Engineer: This site on a phage related protein from Bacillales mixes exposed aromatic rings with lysines and glutamates. An antibody Fv has to cover the greasy parts without stranding a charge away from water.

The target sequence is MFIIQNIETEFYLKHNGSESLEHPYIEVACPGDAEAFSSLKHAKYAVTWYCDMFKKWRIIDVYEGKSYVKNKIFEFVLEEAM

The starting Fv is VH: EVQLQQSGAELVRAGSSVKMSCKASGYTYTYAIYNWVKQRPGQGLEWIGYIYTYNGNTKYNEKFKGKTTLTVDKSSSTAYMQLRSLTSEDSAVYFCARWDLWTPYVLREYWGQGTTLTVSS VL: DIQMTQTTSSLSASLGDRVTISCRASQDIDFFLNWYQQKPDGTVSLLIYYADDLQSGVPSRFSGSGSGTDYSLTISNLEQEDIATYFCQQDNPEAITFGGGTKLEIK

The predicted pose of the binder on its target:
Amino acid sequence: MFIIQNIETEFYLKHNGSESLEHPYIEVACPGDAEAFSSLKHAKYAVTWYCDMFKKWRIIDVYEGKSYVKNKIFEFVLEEAM
Amino acid sequence: EVQLQQSGAELVRAGSSVKMSCKASGYTYTYAIYNWVKQRPGQGLEWIGYIYTYNGNTKYNEKFKGKTTLTVDKSSSTAYMQLRSLTSEDSAVYFCARWDLWTPYVLREYWGQGTTLTVSS
Amino acid sequence: DIQMTQTTSSLSASLGDRVTISCRASQDIDFFLNWYQQKPDGTVSLLIYYADDLQSGVPSRFSGSGSGTDYSLTISNLEQEDIATYFCQQDNPEAITFGGGTKLEIK
């Protein structure tokens, strides 16, 4: 299970549920309210095309405790722990 | 269903500019990406650039920077592409394609019929 | 730029055949690979996005596979309406590139 976090605000991505909002996704404070992506593949796609490209995002593997970020050549890589 | 209607064929002189349109109709999300694609006769597809409707952010193929300007008018659901300093190399069919930004699990992409541009000397 | 290579430019097959079209990227593209169909009348449509996800309304006889640098489009039970040119495309947001296309003809 994967969730997406804005690195700067530490808020999480959630689908807005409404076509009338500016974004298909909003940011929420509680990780329990975050959209759960079923695969790393789809979480990567969401970050790539559905998130603000001028912000920085982290994909969190909730069960494995791992995080992924884009490197400077725009590849998703495992974020180094501490 | 979203349908994209592109503006009609253009015959223009070398050195001039042209602005084409791509109008979306039917049920649409307000948050989309428009891609523009070039196809010369008998050739493959070449990506020109894209524009987000939400904030107007663009990305251009380096080959088309300086040649191309992409804009969008959200109130009319119309995307525009302007080409400047036209040469015979710009004679092609130009497609627009719209990605509806709703969920990454159900992508919907629509293509216009293409606009034929002929550049004469 | 990431170069996309479709080594087979033209392919002939019989109705009912299973056809596979290949596409190779010059570097790992991490499933960011789409397949497009261009009919003889020039109309273009998306078939497959993100390597193996089928666009809504596309017949289930189309499927995508692959990883890393090597990707394939498979058409099962080939039909007359599948006469078209098939393009792969990688969609790195910094620079999108198409393969050269594979023209499919029916014997």
């Amino acid at each position: 299970m994967f969730i997406i976090q804005n690195i700067e605000t530490e808020f999480y991505l959630k689908h807005n549920g409404s076509e009338s909002l500016e974004h298909p996704y909003i940011e929420v404070a509680c990780p329990g309210d975050a959209e759960a992506f079923s695969s790393l593949k789809h979480a990567k796609y969401a970050v790539t095309w559905y998130c603000d490209m001028f912000k920085k995002w982290r994909i969190i593997d909730v069960y494995e405790g791992k995080s992924y970020v884009k490197n400077k050549i725009f590849e998703f890589v495992l974020e180094e722990a501490m | 269903e979203v349908q994209l209607q592109q503006s009609g064929a253009e015959l223009v002189r070398a050195g001039s500019s042209v602005k084409m349109s791509c109008k979306a109709s039917g049920y649409t999300y307000t948050y989309a990406i428009y891609n523009w694609v070039k196809q010369r006769p008998g050739q493959g597809l070449e990506w020109i650039g894209y524009i987000y409707t939400y904030n107007g952010n663009t990305k251009y193929n380096e080959k088309f920077k300086g040649k191309t300007t992409l804009t969008v008018d959200k109130s009319s659901s119309t995307a525009y592409m302007q080409l400047r300093s036209l040469t015979s190399e710009d004679s092609a069919v130009y497609f627009c394609a719209r990605w509806d930004l709703w969920t990454p699990y159900v992508l919907r992409e629509y293509w216009g019929q293409g606009t034929t541009l002929t550049v004469s000397s | 730029d990431i170069q996309m290579t479709q080594t087979t430019s033209s392919l002939s097959a019989s109705l009912g055949d299973r056809v596979t079209i290949s596409c190779r990227a010059s570097q790992d593209i991490d499933f960011f690979l789409n397949w497009y169909q261009q009919k003889p009348d020039g109309t273009v449509s998306l078939l497959i996005y993100y390597a193996d996800d089928l666009q809504s309304g596309v017949p289930s006889r189309f499927s995508g596979s692959g990883s890393g640098t090597d990707y394939s489009l498979t058409i099962s039970n080939l039909e007359q309406e599948d006469i078209a040119t098939y393009f792969c495309q990688q969609d790195n947001p910094e620079a999108i590139t198409f393969g050269g296309g594979t023209k499919l003809e029916i014997k």

Analyst: All structures here are predictions, and every change in binding is a computational model's judgement of them, not a measurement. Numbering runs sequentially along each chain.

Engineer: What happens with heavy Thr30Tyr/Tyr54His and light Asp30Ser/Phe32Thr?

Analyst: The set is predicted to weaken binding, so the start remains the working design. In CDR-L1, Ser30 gives up the salt bridge to target Lys44, and Thr32 loses the ring's packing against target Lys44, Tyr45 and Thr48. Heavy His54 only grazes target His23, while heavy Tyr30 settles against target Leu21. The uncovered helix face is a plausible cause.

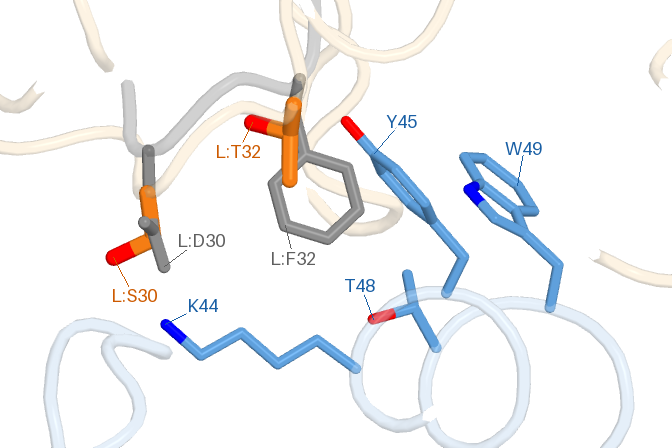
Light Phe32Thr/Asp30Ser beside target Lys44, Tyr45 and Thr48, with old side chains gray, new ones orange and target residues blue. These views use one predicted model apiece and draw its polar contacts as dashes; the text follows the consensus of the predictions, so the two can differ.

Engineer: And heavy Tyr54Ser/Asp100Glu/Tyr105Val with light Ile96Leu?

Analyst: These are expected to enhance affinity, and all four enter the working design. Light Leu96 in CDR-L3 packs against target Trp49, which isoleucine hardly reached. Heavy Val105 in CDR-H3 still covers target Phe37 and His42, though the hydrogen bond to the target Ser38 backbone goes. Heavy Ser54 and Glu100 make no lasting contact. Closer packing around the tryptophan may help, but no swap is isolated.

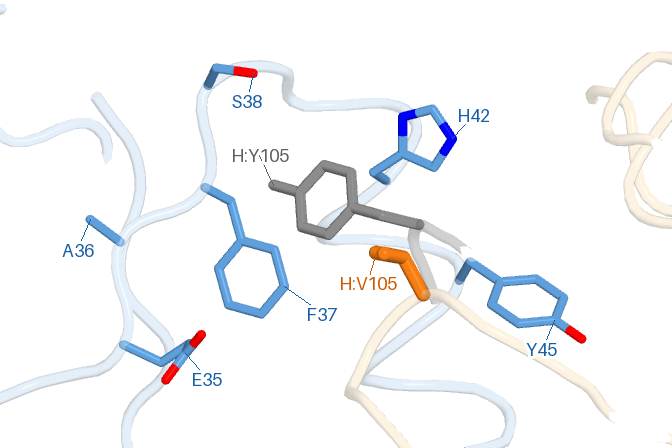
Heavy Tyr105Val near target Phe37, Ser38 and His42.

Engineer: How about heavy Tyr31Arg/Tyr50Thr with light Phe31Trp/Asp53Leu?

Analyst: Predicted binding weakens sharply, and none is kept. Heavy Thr50 in CDR-H2 no longer reaches target Trp49. Heavy Arg31 in CDR-H1 stays against target Pro24 but loses a hydrogen bond to the target Tyr50 backbone. Light Leu53 cannot hydrogen-bond to target His42, while light Trp31 still leans on target Lys41. The cost probably reflects several losses together.

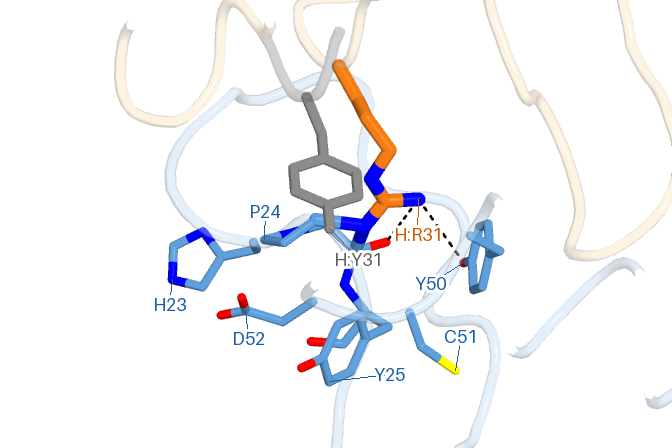
Heavy Tyr31Arg beside target Pro24 and Tyr50.

Engineer: What comes of heavy Tyr29Phe/Tyr52Phe/Val105Tyr with light Leu96Ile?

Analyst: They are expected to reduce affinity and are dropped. Heavy Tyr105 regains hydrogen bonding to target Ser38, but light Ile96 retreats from target Trp49. Heavy Phe52 lacks the hydroxyl that bonded to that tryptophan's backbone, and heavy Phe29 moves from target Pro24 to Glu19. Added hydrogen bonds evidently don't guarantee a predicted gain.

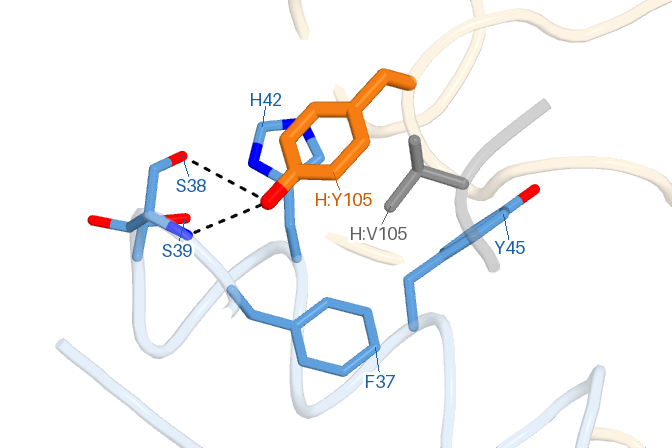
Heavy Val105Tyr near target Phe37, Ser38 and His42.

Engineer: What does heavy Thr30Phe do alone?

Analyst: Predicted affinity is essentially unchanged, so threonine stays. This CDR-H1 position trades a hydrogen bond to the target Leu21 backbone for packing that extends from Leu21 to Glu22. The two may simply cancel.

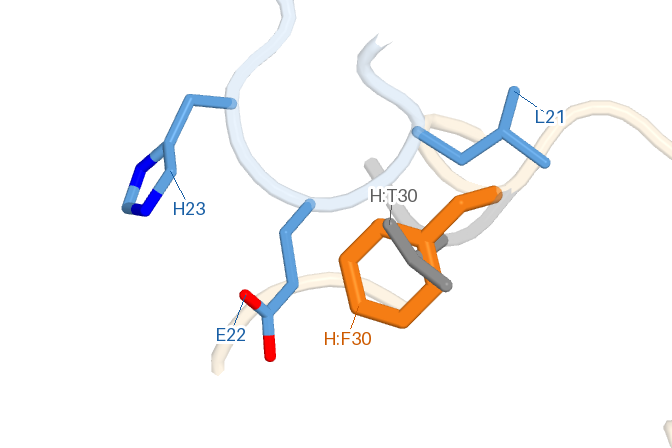
Heavy Thr30Phe beside target Leu21 and Glu22.

Engineer: Take heavy Tyr29Asn/Leu101Lys with light Asp91Thr/Glu94Gly.

Analyst: That step is expected to reduce affinity greatly and is discarded. In CDR-L3, Thr91 keeps a backbone hydrogen bond to target Trp49 but loses the side-chain bond and packing, and Gly94 leaves target Phe74. Heavy Asn29 lets go of target Pro24. Heavy Lys101 still packs against target Trp49 and Tyr50 and bonds to the Trp49 backbone, though a charge among those rings may be costly.

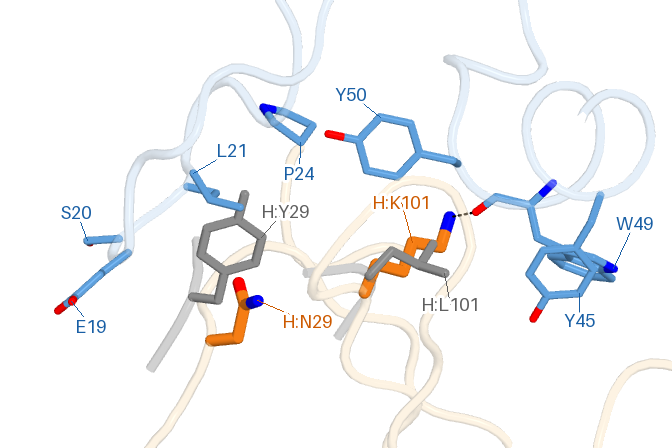
Heavy Leu101Lys/Tyr29Asn with target Leu21, Pro24, Trp49 and Tyr50.

Engineer: And light Phe31Tyr?

Analyst: Binding is predicted to stay much the same, and phenylalanine remains. Either ring in this CDR-L1 position rests on target Lys41, and the hydroxyl finds no partner on the target.

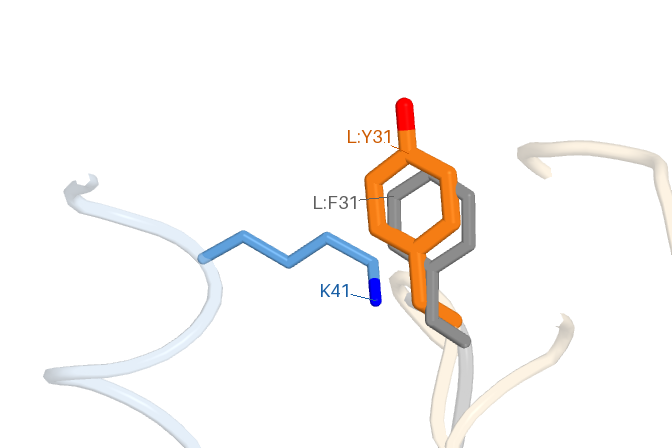
Light Phe31Tyr beside target Lys41.

Engineer: What about heavy Tyr27Pro/Tyr29Asn/Tyr31His/Tyr50Asn?

Analyst: Weaker binding is predicted, so the working design stands. Heavy Asn50, like threonine earlier, loses target Trp49, suggesting that a large side chain is needed to reach it. Heavy His31 keeps target Pro24 but not the bond to the target Tyr50 backbone, and heavy Asn29 merely brushes target Leu21. Heavy position 27 has no stable contact either way.

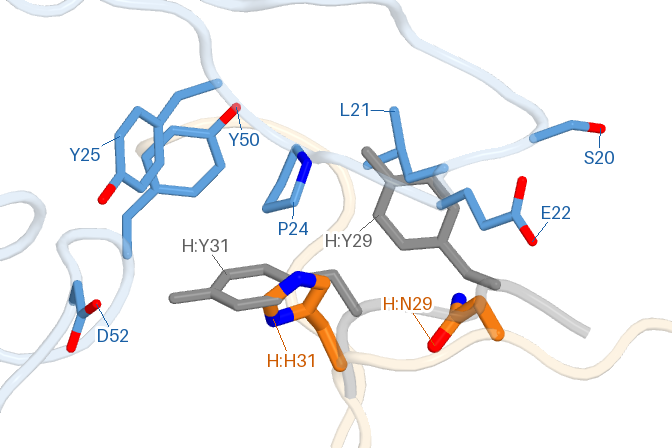
Heavy Tyr31His/Tyr29Asn near target Leu21, Pro24 and Tyr50.

Engineer: How does heavy Tyr27Leu/Tyr29Trp/Pro104Val/Val105Ala fare?

Analyst: It is expected to reduce affinity and is set aside. Heavy Pro104 nestles among target His15, Glu35, Phe37 and Tyr50, whereas valine meets Phe37, His42 and Tyr45. Heavy Ala105 loses target Phe37 and His42. Heavy Trp29 adds packing on target Glu19, and heavy Leu27 stays out of contact. Proline's rigid ring may be what holds CDR-H3 in its niche.

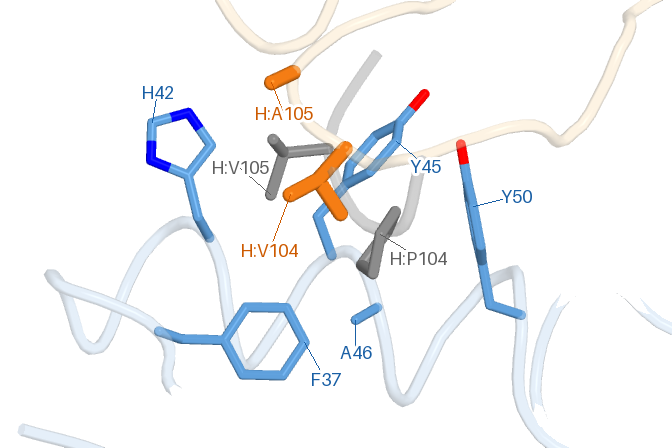
Heavy Pro104Val/Val105Ala near target Phe37, His42 and Tyr50, with the old binder laid onto the new pose.

Engineer: What is the effect of light Ala51Gln?

Analyst: This swap is predicted to strengthen binding and joins the working design. Alanine in CDR-L2 makes no lasting contact, while glutamine hydrogen-bonds to target Lys41. Its longer arm and amide oxygen suit a lysine's ammonium group, and since nothing else is swapped, that bond is the likely reason.

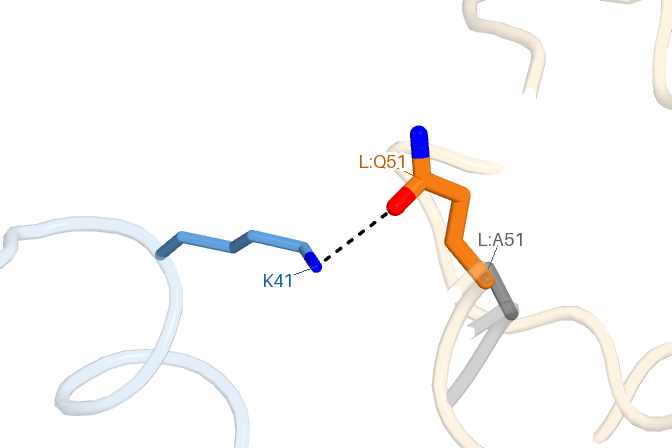
Light Ala51Gln beside target Lys41.

Engineer: Consider heavy Tyr29His/Thr30Ser with light Phe31Asp/Phe32Asp.

Analyst: A large drop in affinity is expected, so none carries forward. The pose shifts, and both light aspartates lose the target where the rings covered its Lys41, Lys44, Tyr45 and Thr48. Heavy Ser30 loses hydrogen bonds to the target backbone at Leu21 and Glu22, and heavy His29 moves from target Leu21 to Glu19. Opposite charge apparently cannot replace packing along the lysines' hydrocarbon stems.

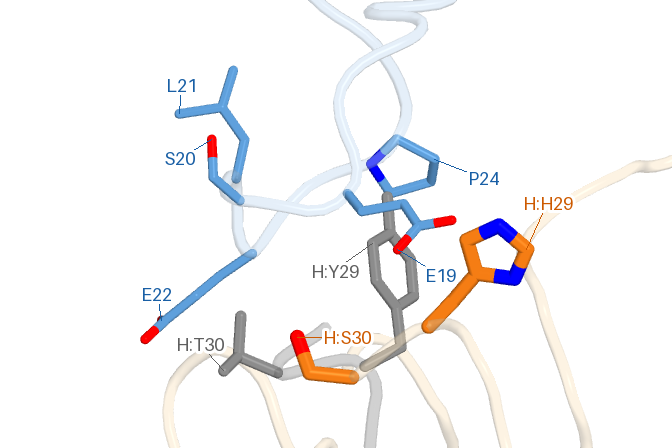
Heavy Tyr29His/Thr30Ser near target Glu19, Leu21 and Glu22.

Engineer: And heavy Tyr52Val/Val106Thr/Glu109Asp with light Ala95Val?

Analyst: Together they are expected to enhance affinity, and the working design takes them all. Heavy Val52 in CDR-H2 only skims target Met53, which tyrosine packed against, and the other swapped positions have no stable target contact before or after. Heavy Leu101 gains packing on target Tyr50, but the contacts don't really explain this result.

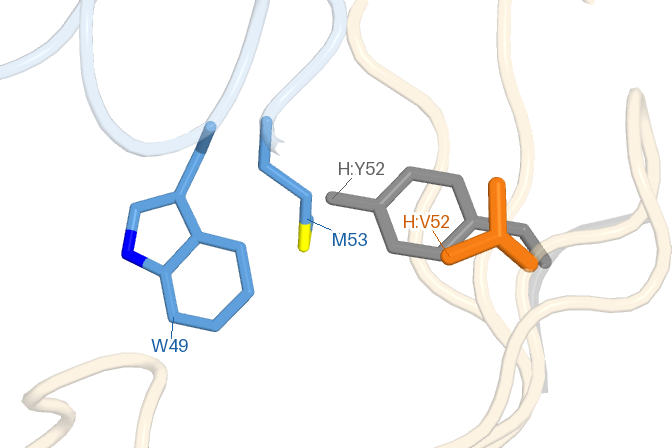
Heavy Tyr52Val near target Trp49 and Met53.

Engineer: What does heavy Leu101His bring?

Analyst: No real change in predicted binding, so leucine stays. Histidine in this CDR-H3 position keeps the packing on target Trp49 and Tyr50, and adds packing and a hydrogen bond with target Tyr45. The cost of taking a polar ring out of water may offset those additions.

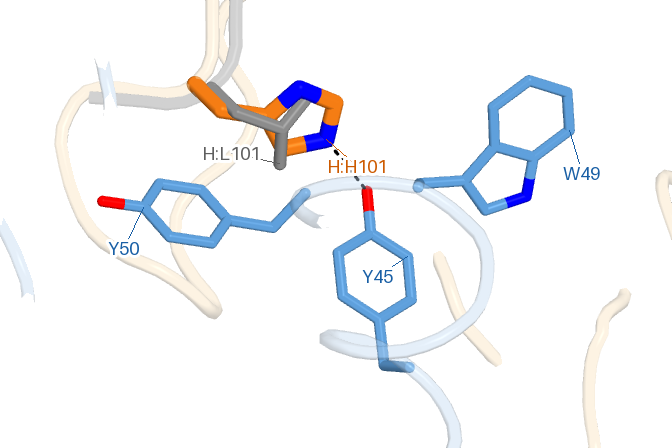
Heavy Leu101His among target Tyr45, Trp49 and Tyr50.

Engineer: How about heavy Tyr27Gly/Asn55Val with light Phe32Ile/Tyr50Thr?

Analyst: These are predicted to weaken binding severely and are rejected. The complex has no reliable pose, so the new contacts are unknown. Beforehand, light Tyr50 in CDR-L2 hydrogen-bonds to target Lys41 and packs against Lys41, His42 and Tyr45, while light Phe32 covers the adjoining helix surface. The two heavy positions have little or no contact, which makes the lost light rings the likelier cause.

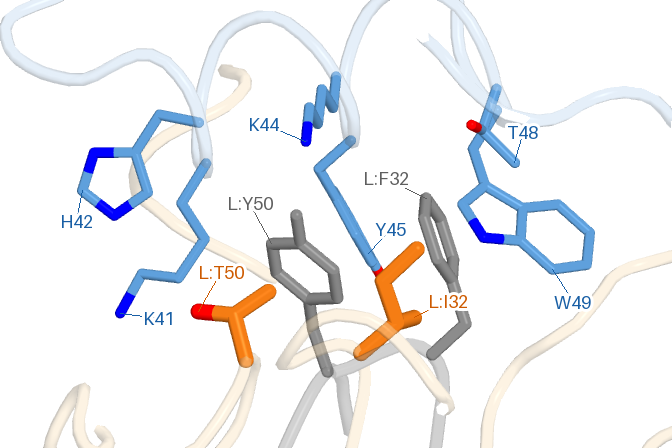
Light Tyr50Thr/Phe32Ile with target Lys41, His42, Lys44 and Tyr45.

Engineer: And light Asp53Thr?

Analyst: Expected affinity is about level, and aspartate is retained. Threonine in this CDR-L2 position loses the hydrogen bond to target His42, and the light Tyr50 backbone loses its bond to target Lys41, while heavy Lys59 gains packing on target Phe54. The His42 bond looks dispensable.

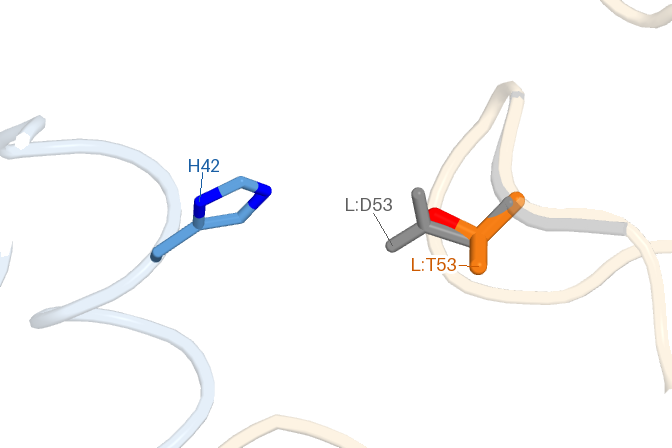
Light Asp53Thr beside target His42.

Engineer: Which design comes out best overall?

Analyst: The working design, carrying heavy Tyr52Val/Tyr54Ser/Asp100Glu/Tyr105Val/Val106Thr/Glu109Asp and light Ala51Gln/Ala95Val/Ile96Leu. It is predicted to bind far more strongly than the start, with a confidently modelled interface.

Its sequence is VH: EVQLQQSGAELVRAGSSVKMSCKASGYTYTYAIYNWVKQRPGQGLEWIGYIVTSNGNTKYNEKFKGKTTLTVDKSSSTAYMQLRSLTSEDSAVYFCARWELWTPVTLRDYWGQGTTLTVSS VL: DIQMTQTTSSLSASLGDRVTISCRASQDIDFFLNWYQQKPDGTVSLLIYYQDDLQSGVPSRFSGSGSGTDYSLTISNLEQEDIATYFCQQDNPEVLTFGGGTKLEIK

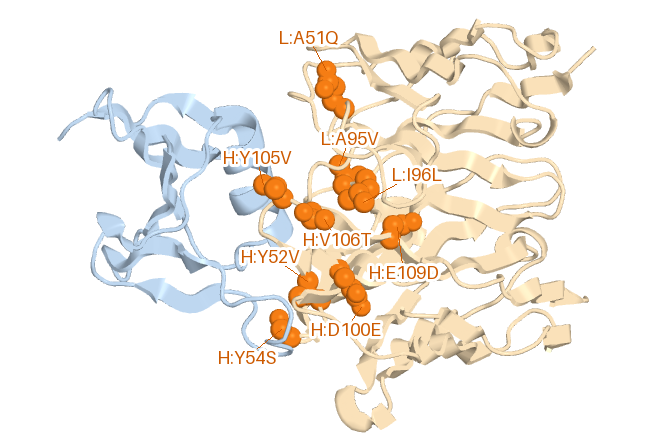
The whole final complex, target pale blue and binder pale orange, with side chains that differ from the start as orange spheres.

Engineer: So what does this target want from a binder?

Analyst: The predictions favor enclosing target Trp49 with bulky, mostly nonpolar side chains: heavy Ile33, Tyr50, Trp99 and Leu101, and light Pro93 and Leu96, with light Asp91 supplying a hydrogen bond. Around target Phe37, they favor compact heavy Pro104 and Val105.

Along the target helix from Lys41 to Thr48, they favor rings at light 31, 32 and 50, backed by polar partners for the lysines. Light Asp30 pairs with target Lys44, and light Asp52 and Gln51 with target Lys41. Only that glutamine has a predicted gain shown in isolation.

The swaps to avoid are those that shrink these rings or trade them for acids, strip cover from target Trp49, or replace heavy Pro104, Tyr29 or Tyr31, although that evidence comes from combined swaps. Heavy 30 and 101 and light 53 each tolerate an alternative, and heavy 52 and 54 need not be aromatic for strong predicted binding.